The target is bacterial peptide deformylase, the enzyme that removes the formyl group from the first methionine of new proteins.

Its sequence is: MAILPICKYPDPVLAEKCAEIDRVDDELRRLAQDMIDTMYDAPGVGLAAPQVGRAIRMVVVDTAEDDKRGTPMVLINPRVVAKRGQLVWDEACLSVPDYRADVVRASEVVVEAGDLEGNDLRIEAEGLTAVCLQHEIDHLDGVLFLDHISSLKRAMYRKRRLKQLRRDGQ

The binder is a nanobody, which starts as: QVQLQESGGGLVQAGGSLRLSCVASGRISSIALGVWFRQAPGKERKFVAAITRSATNYAESVKGRFTISRDNAKNTVHLQMNSLKPEDTAVYYCHSGFEDTSQYYWGKGTQVTVSS

The target site centres on the strands and loop running from Leu87 to Asp102, and also takes in Glu65 and Asp66 on another loop and Arg160 on a helix. Both chains are numbered sequentially, with no antibody numbering scheme. All structures and effects on binding described here are computed predictions, not laboratory measurements.

Could R53M cost the binder some of its grip on the target? Yes, the predicted grip loosens. The mutation replaces a positively charged arginine in the binder's CDR2 loop with a neutral methionine. The charge may matter, but neither design can be placed reliably on the target, so no particular contact can be blamed. The starting design remains the template, meaning the best design so far, from which each variant is made and against which it is judged.

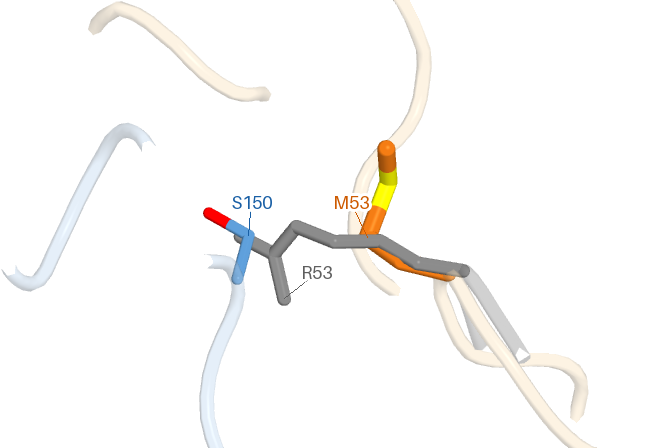
R53M is shown near target Ser150, with the old binder laid onto the new pose, the old side chain gray, the new one orange and the target residue blue. Throughout, dashed lines are the polar contacts of just the one model drawn; only those that persist from model to model count as bonds in the text.

Is binding preserved in the variant carrying T52Y and F98Y? No, it is predicted to fall. A small threonine in CDR2 becomes a bulky aromatic residue, while a phenylalanine in CDR3 gains a hydroxyl group. Either mutation could be responsible, and there is no dependable model of the complex to help decide.

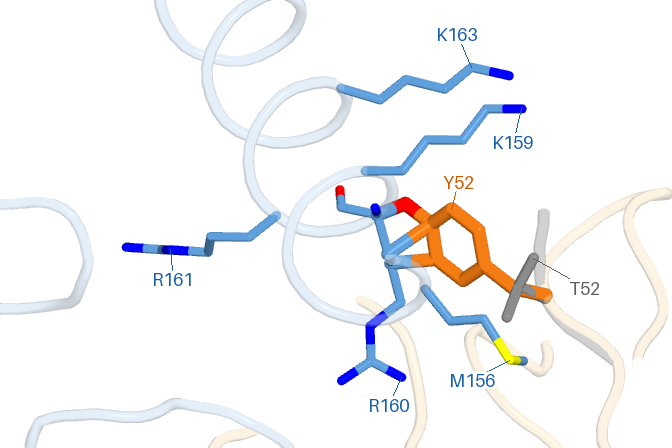
T52Y appears with target Met156, Lys159, Arg160, Arg161 and Lys163, the old binder laid onto the new pose.

Do S54H and F98D make this nanobody a weaker binder? Yes, weaker in the prediction. Histidine puts a ring in place of a small CDR2 serine, and aspartate puts a negative charge in place of a hydrophobic CDR3 ring. With the binding geometry unsettled, contacts cannot explain the loss.

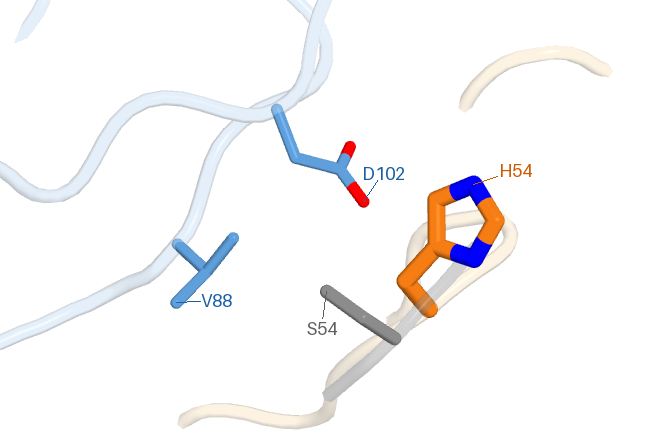
S54H is shown with target Val88 and Asp102.

Does the F98K variant represent an improvement in binding? No, it is a predicted regression. Here binder Phe98 changes alone, to a positively charged lysine. The position may prefer a nonpolar side chain, although the models are too uncertain to say what it touches.

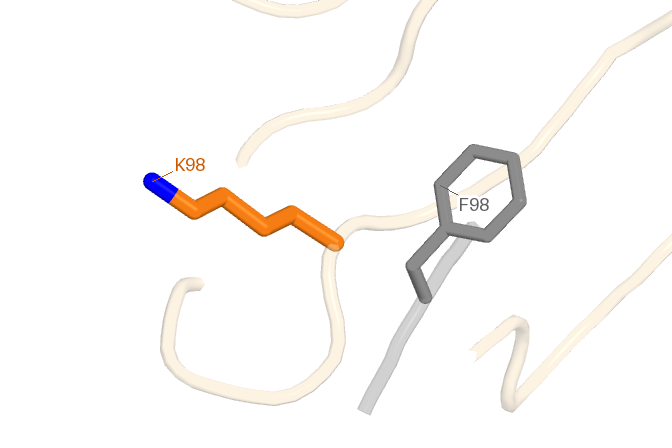
F98K is shown with no target residue near enough to be drawn.

How would you rate F98L as a modification? Neutral, most likely, since computed binding is about the same. Leucine gives up the aromatic ring but stays hydrophobic. Set beside the lysine result, this suggests that nonpolar character matters more than the ring at binder position 98. The complex is still poorly defined, and the mutation is not carried forward.

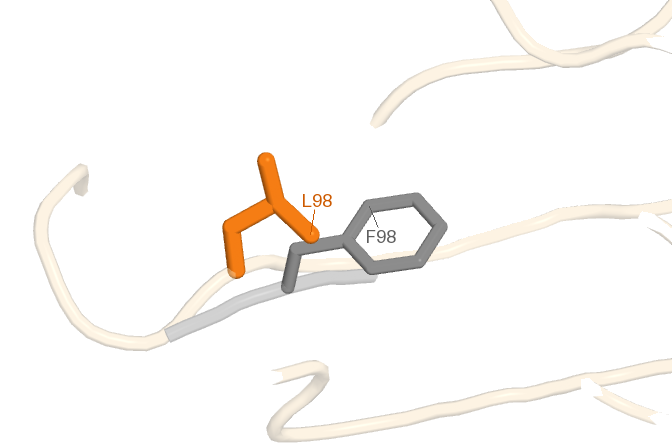
F98L is shown with no target residue within drawing range.

Could A32V and T52L together cost the binder some grip? Yes, the modelled grip loosens. Both add hydrophobic bulk, in CDR1 and CDR2 respectively, and leucine also removes a hydroxyl. No trustworthy contacts are available, and the effects of the two mutations cannot be separated.

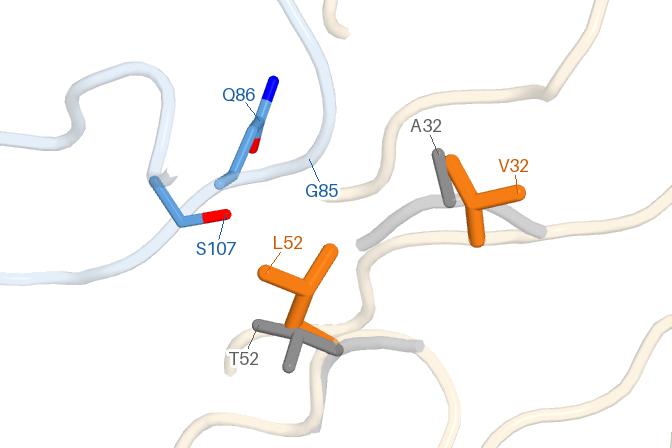
T52L and A32V appear with target Gly85, Gln86 and Ser107, the old binder laid onto the new pose.

Is binding preserved in the R53T variant? No, predicted binding is reduced. The placement remains uncertain, but a short polar side chain, like the longer nonpolar methionine, fails to stand in for binder Arg53. That points to something about arginine itself, perhaps its charged tip.

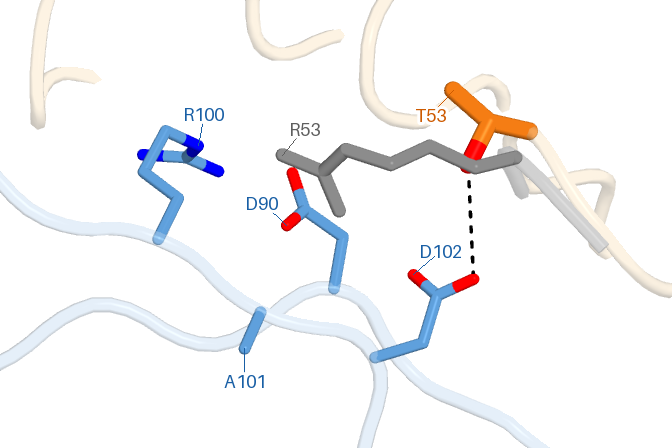
R53T is shown with target Asp90, Arg100, Ala101 and Asp102.

Do L33F and T101D make the nanobody a weaker binder? No, they are predicted to make it stronger, and it now settles into a well-defined position on the target. In CDR1, Phe33 rests against target Asp90. In CDR3, Asp101 forms a salt bridge and a backbone hydrogen bond with target Arg100. A broader packing surface and a complementary charge are both plausible gains, but neither mutation is tested alone. This variant becomes the template.

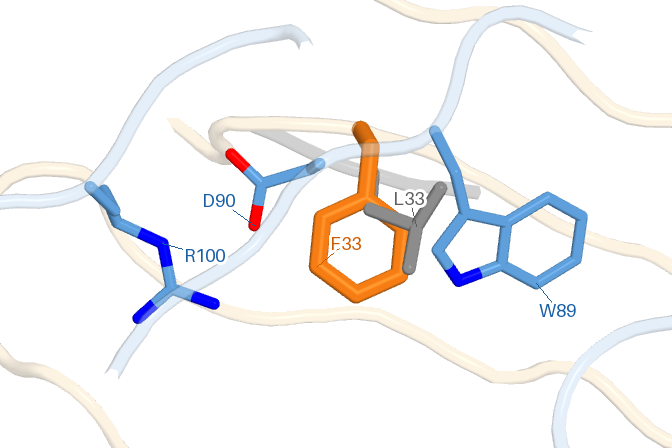
L33F is shown with target Trp89, Asp90 and Arg100.

Does the variant with R53K and S102W represent an improvement? No, it is a computed regression, and the defined placement is lost. In the template, binder Arg53 forms salt bridges with target Asp90 and Asp102, while binder Ser102 only grazes target Ala92 and Arg100. Lysine may fail to span the acidic residues, tryptophan may be too large beside the target loop, or both.

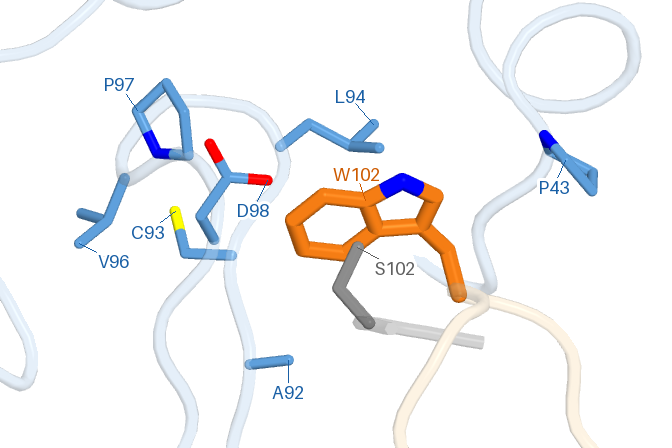
S102W is shown with target Pro43 and loop residues including Ala92, Cys93 and Val96.

How should A55G be rated? Very harmful, according to the prediction. Binder Ala55 in CDR2 sits against target Val88, and with glycine there the complex can no longer be modelled reliably. Removing a methyl group takes away hydrophobic contact and also frees the backbone, which may explain why so small a mutation has so large an effect.

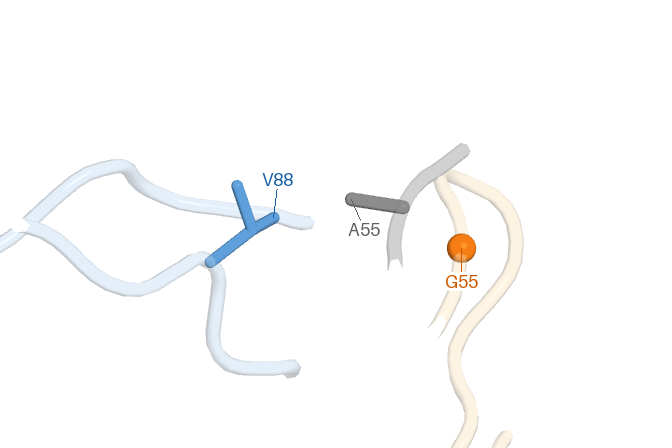
A55G is shown beside target Val88.

Could T52Q and Q103I cost the binder some of its hold? Yes, the predicted hold loosens greatly, leaving no clear binding arrangement. In the template, binder Thr52 lies against target Trp89 and hydrogen-bonds to target Asp102, while binder Gln103 contacts target Pro43. A longer glutamine may overshoot threonine's partners, though the branched isoleucine in CDR3 could equally be at fault.

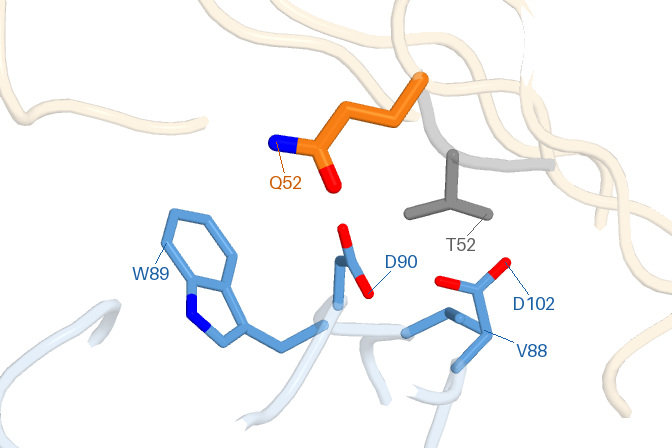
T52Q is shown with target Val88, Trp89, Asp90 and Asp102.

Is binding preserved with F33P and S102P? No, it drops sharply in the prediction, and the nanobody's position becomes uncertain. The binder loses the ring that leaned on target Asp90, along with a serine that made only light contact. Proline also restricts the backbone and removes its hydrogen bond donor, so either CDR1 or CDR3 may be distorted.

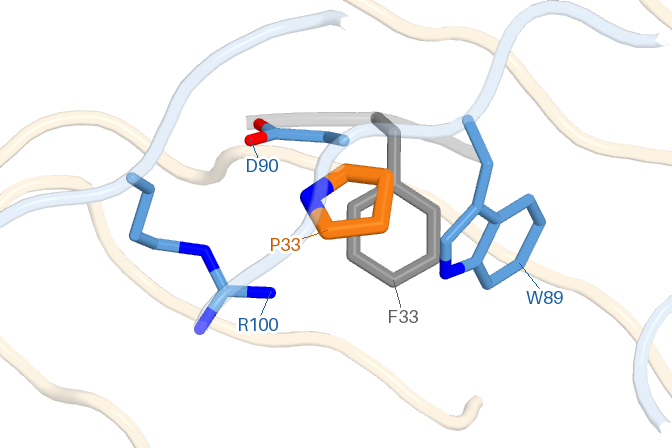
F33P is shown with target Trp89, Asp90 and Arg100.

Does D101S make this a weaker binder? No, a stronger one is predicted. Serine gives up the salt bridge with target Arg100 but keeps the backbone hydrogen bond to it. Elsewhere, binder Phe33 gains packing against that same arginine, and binder Asn57 loses contact with target Leu87. The salt bridge thus appears dispensable, and a small neutral residue may let the arginine settle against the aromatic ring. Exposed charge pairs often contribute little, because water already suits both partners. The template now carries Phe33 and Ser101.

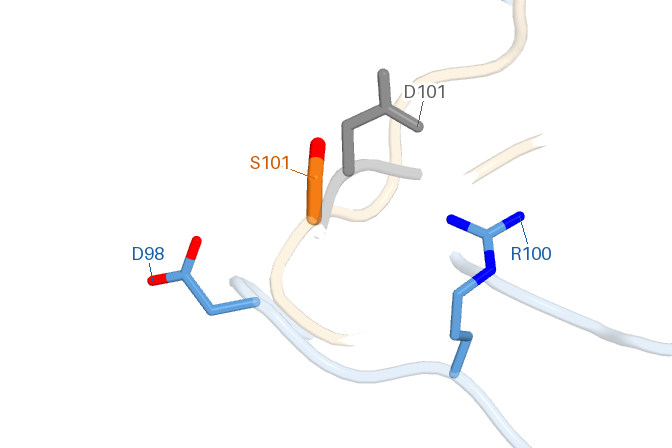
D101S is shown with target Asp98 and Arg100.

Does R53K on its own represent an improvement? No, the modelled result is a regression. Binder Arg53 bridges target Asp90 and Asp102, makes a backbone hydrogen bond to the latter and packs along target Arg100 to Asp102, despite the like charge of Arg100. Lysine merely brushes target Asp102. Binder Asn57 regains its contact with target Leu87, but hydrogen bonds from binder Gln103 to target Arg100 and from binder Tyr104 to target Ala92 disappear. Since the charge is unchanged, arginine's reach and broad, flat guanidinium group are probably what count.

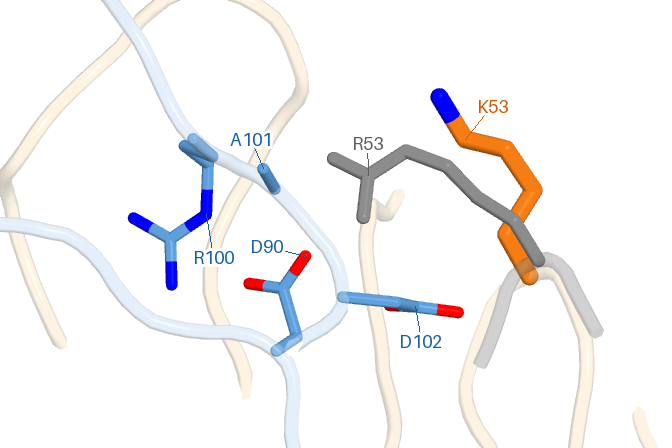
R53K is shown with target Asp90, Arg100, Ala101 and Asp102.

How would you rate R53K combined with A55G? Very harmful to predicted binding, with no reliable complex remaining. Each mutation has already been unfavorable alone. Together they plausibly undermine CDR2's hold on both the target's acidic pair, Asp90 and Asp102, and its hydrophobic Val88.

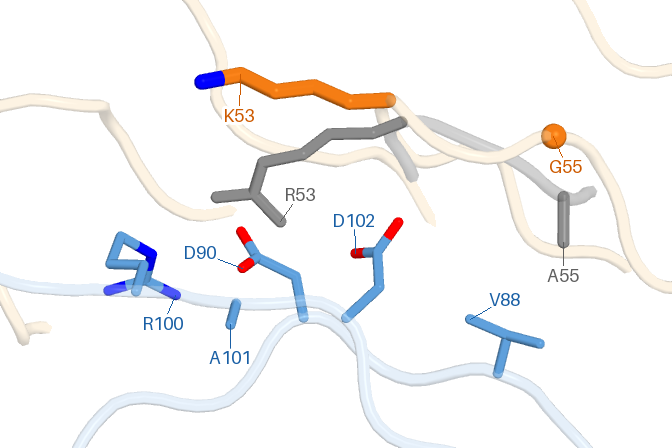
R53K and A55G are shown with target Val88, Asp90, Arg100, Ala101 and Asp102.

Could S101W cost the binder some grip? Yes, a great deal in the prediction, and the variant finds no settled position. Binder Ser101 holds target Arg100 through a backbone hydrogen bond, which requires the chains to approach closely. Serine and aspartate both allow that approach, whereas tryptophan's large rings probably crowd it.

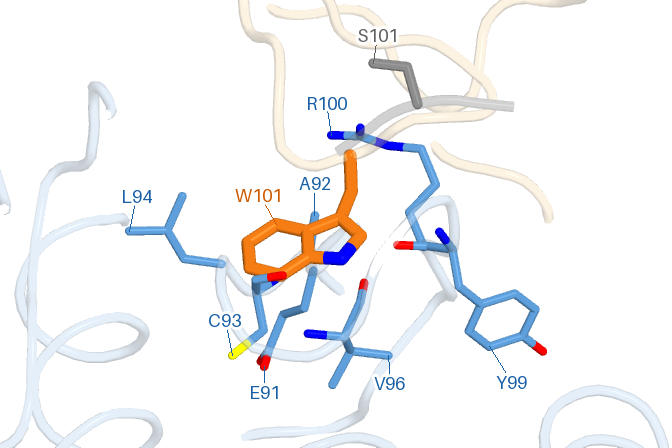
S101W, with the variant laid onto the earlier design's pose, appears among target residues including Glu91, Ala92, Tyr99 and Arg100.

Is binding preserved in the A32R variant? No, it is expected to be greatly reduced. Binder Ala32 in CDR1 nestles against target Arg100, and with arginine in its place no dependable interface emerges. A long, positive side chain beside another arginine likely brings both crowding and repulsion.

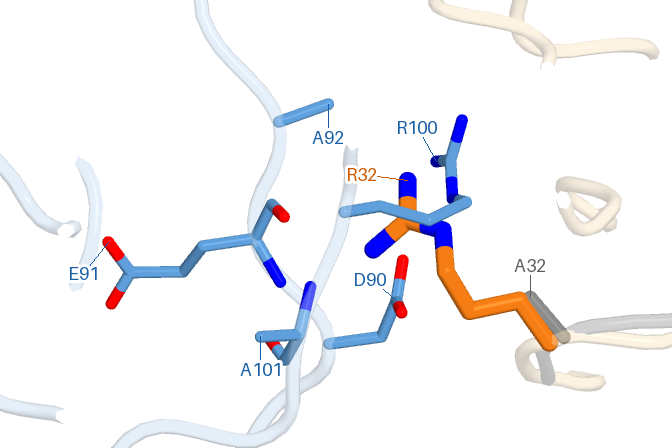
A32R, with the variant laid onto the earlier design's pose, appears with target Asp90, Glu91, Ala92, Arg100 and Ala101.

Does S102N make the nanobody a weaker binder? No, it is predicted to be far stronger. Binder Ser102 only skims target Ala92, Cys93, Tyr99 and Arg100, whereas asparagine hydrogen-bonds to the backbone of target Cys93 and Val96. Its amide reaches a little farther and can both donate and accept hydrogen bonds, which seems well matched to the main chain of this loop. The mutation is kept.

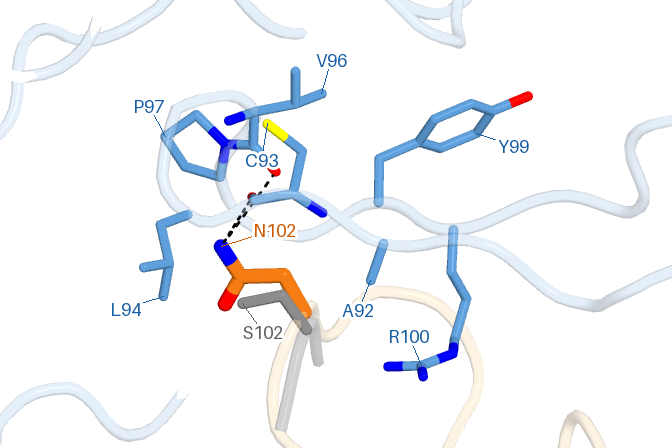
S102N is shown with target loop residues including Ala92, Cys93, Val96, Tyr99 and Arg100.

This last variant is the best design overall. It differs from the start by L33F, T101S and S102N, has a confidently modelled interface and is predicted to bind far better.

Its sequence is: QVQLQESGGGLVQAGGSLRLSCVASGRISSIAFGVWFRQAPGKERKFVAAITRSATNYAESVKGRFTISRDNAKNTVHLQMNSLKPEDTAVYYCHSGFEDSNQYYWGKGTQVTVSS

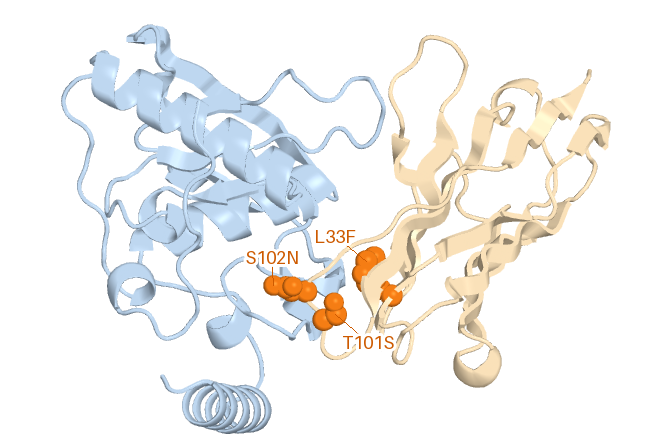
The whole final complex is shown with the target pale blue, the binder pale orange and the side chains changed by L33F, T101S and S102N as orange spheres.

On this target, the predictions favor a CDR2 that fits closely along the strands. Binder position 53 is best served by arginine, which spans target Asp90 and Asp102 as lysine does not. Position 55 favors alanine over glycine against target Val88. Binder Thr52 and Ser54 offer small hydroxyl-bearing side chains to target Asp102, although their replacements are only tested alongside other mutations. Further support comes from residues never varied: binder Val35, Phe47 and Ala50 gather around target Trp89, framework residues Phe37, Arg45 and Trp106 meet the target's Glu65 loop, and binder Asp100 pairs with target Arg160.

Around target Arg100, the predictions favor packing and backbone hydrogen bonds over an added salt bridge, with a small alanine at binder position 32, an aromatic ring at 33 and a small neutral serine at 101. At binder position 102 they favor asparagine, whose amide reaches the target loop's backbone. What they suggest avoiding is a long positive side chain at binder position 32, great bulk at 101, charge at the hydrophobic position 98, glycine at 55 and loss of Arg53. Proline at 33 or 102 and tryptophan at 102 also look unpromising, on the weaker evidence of paired mutations.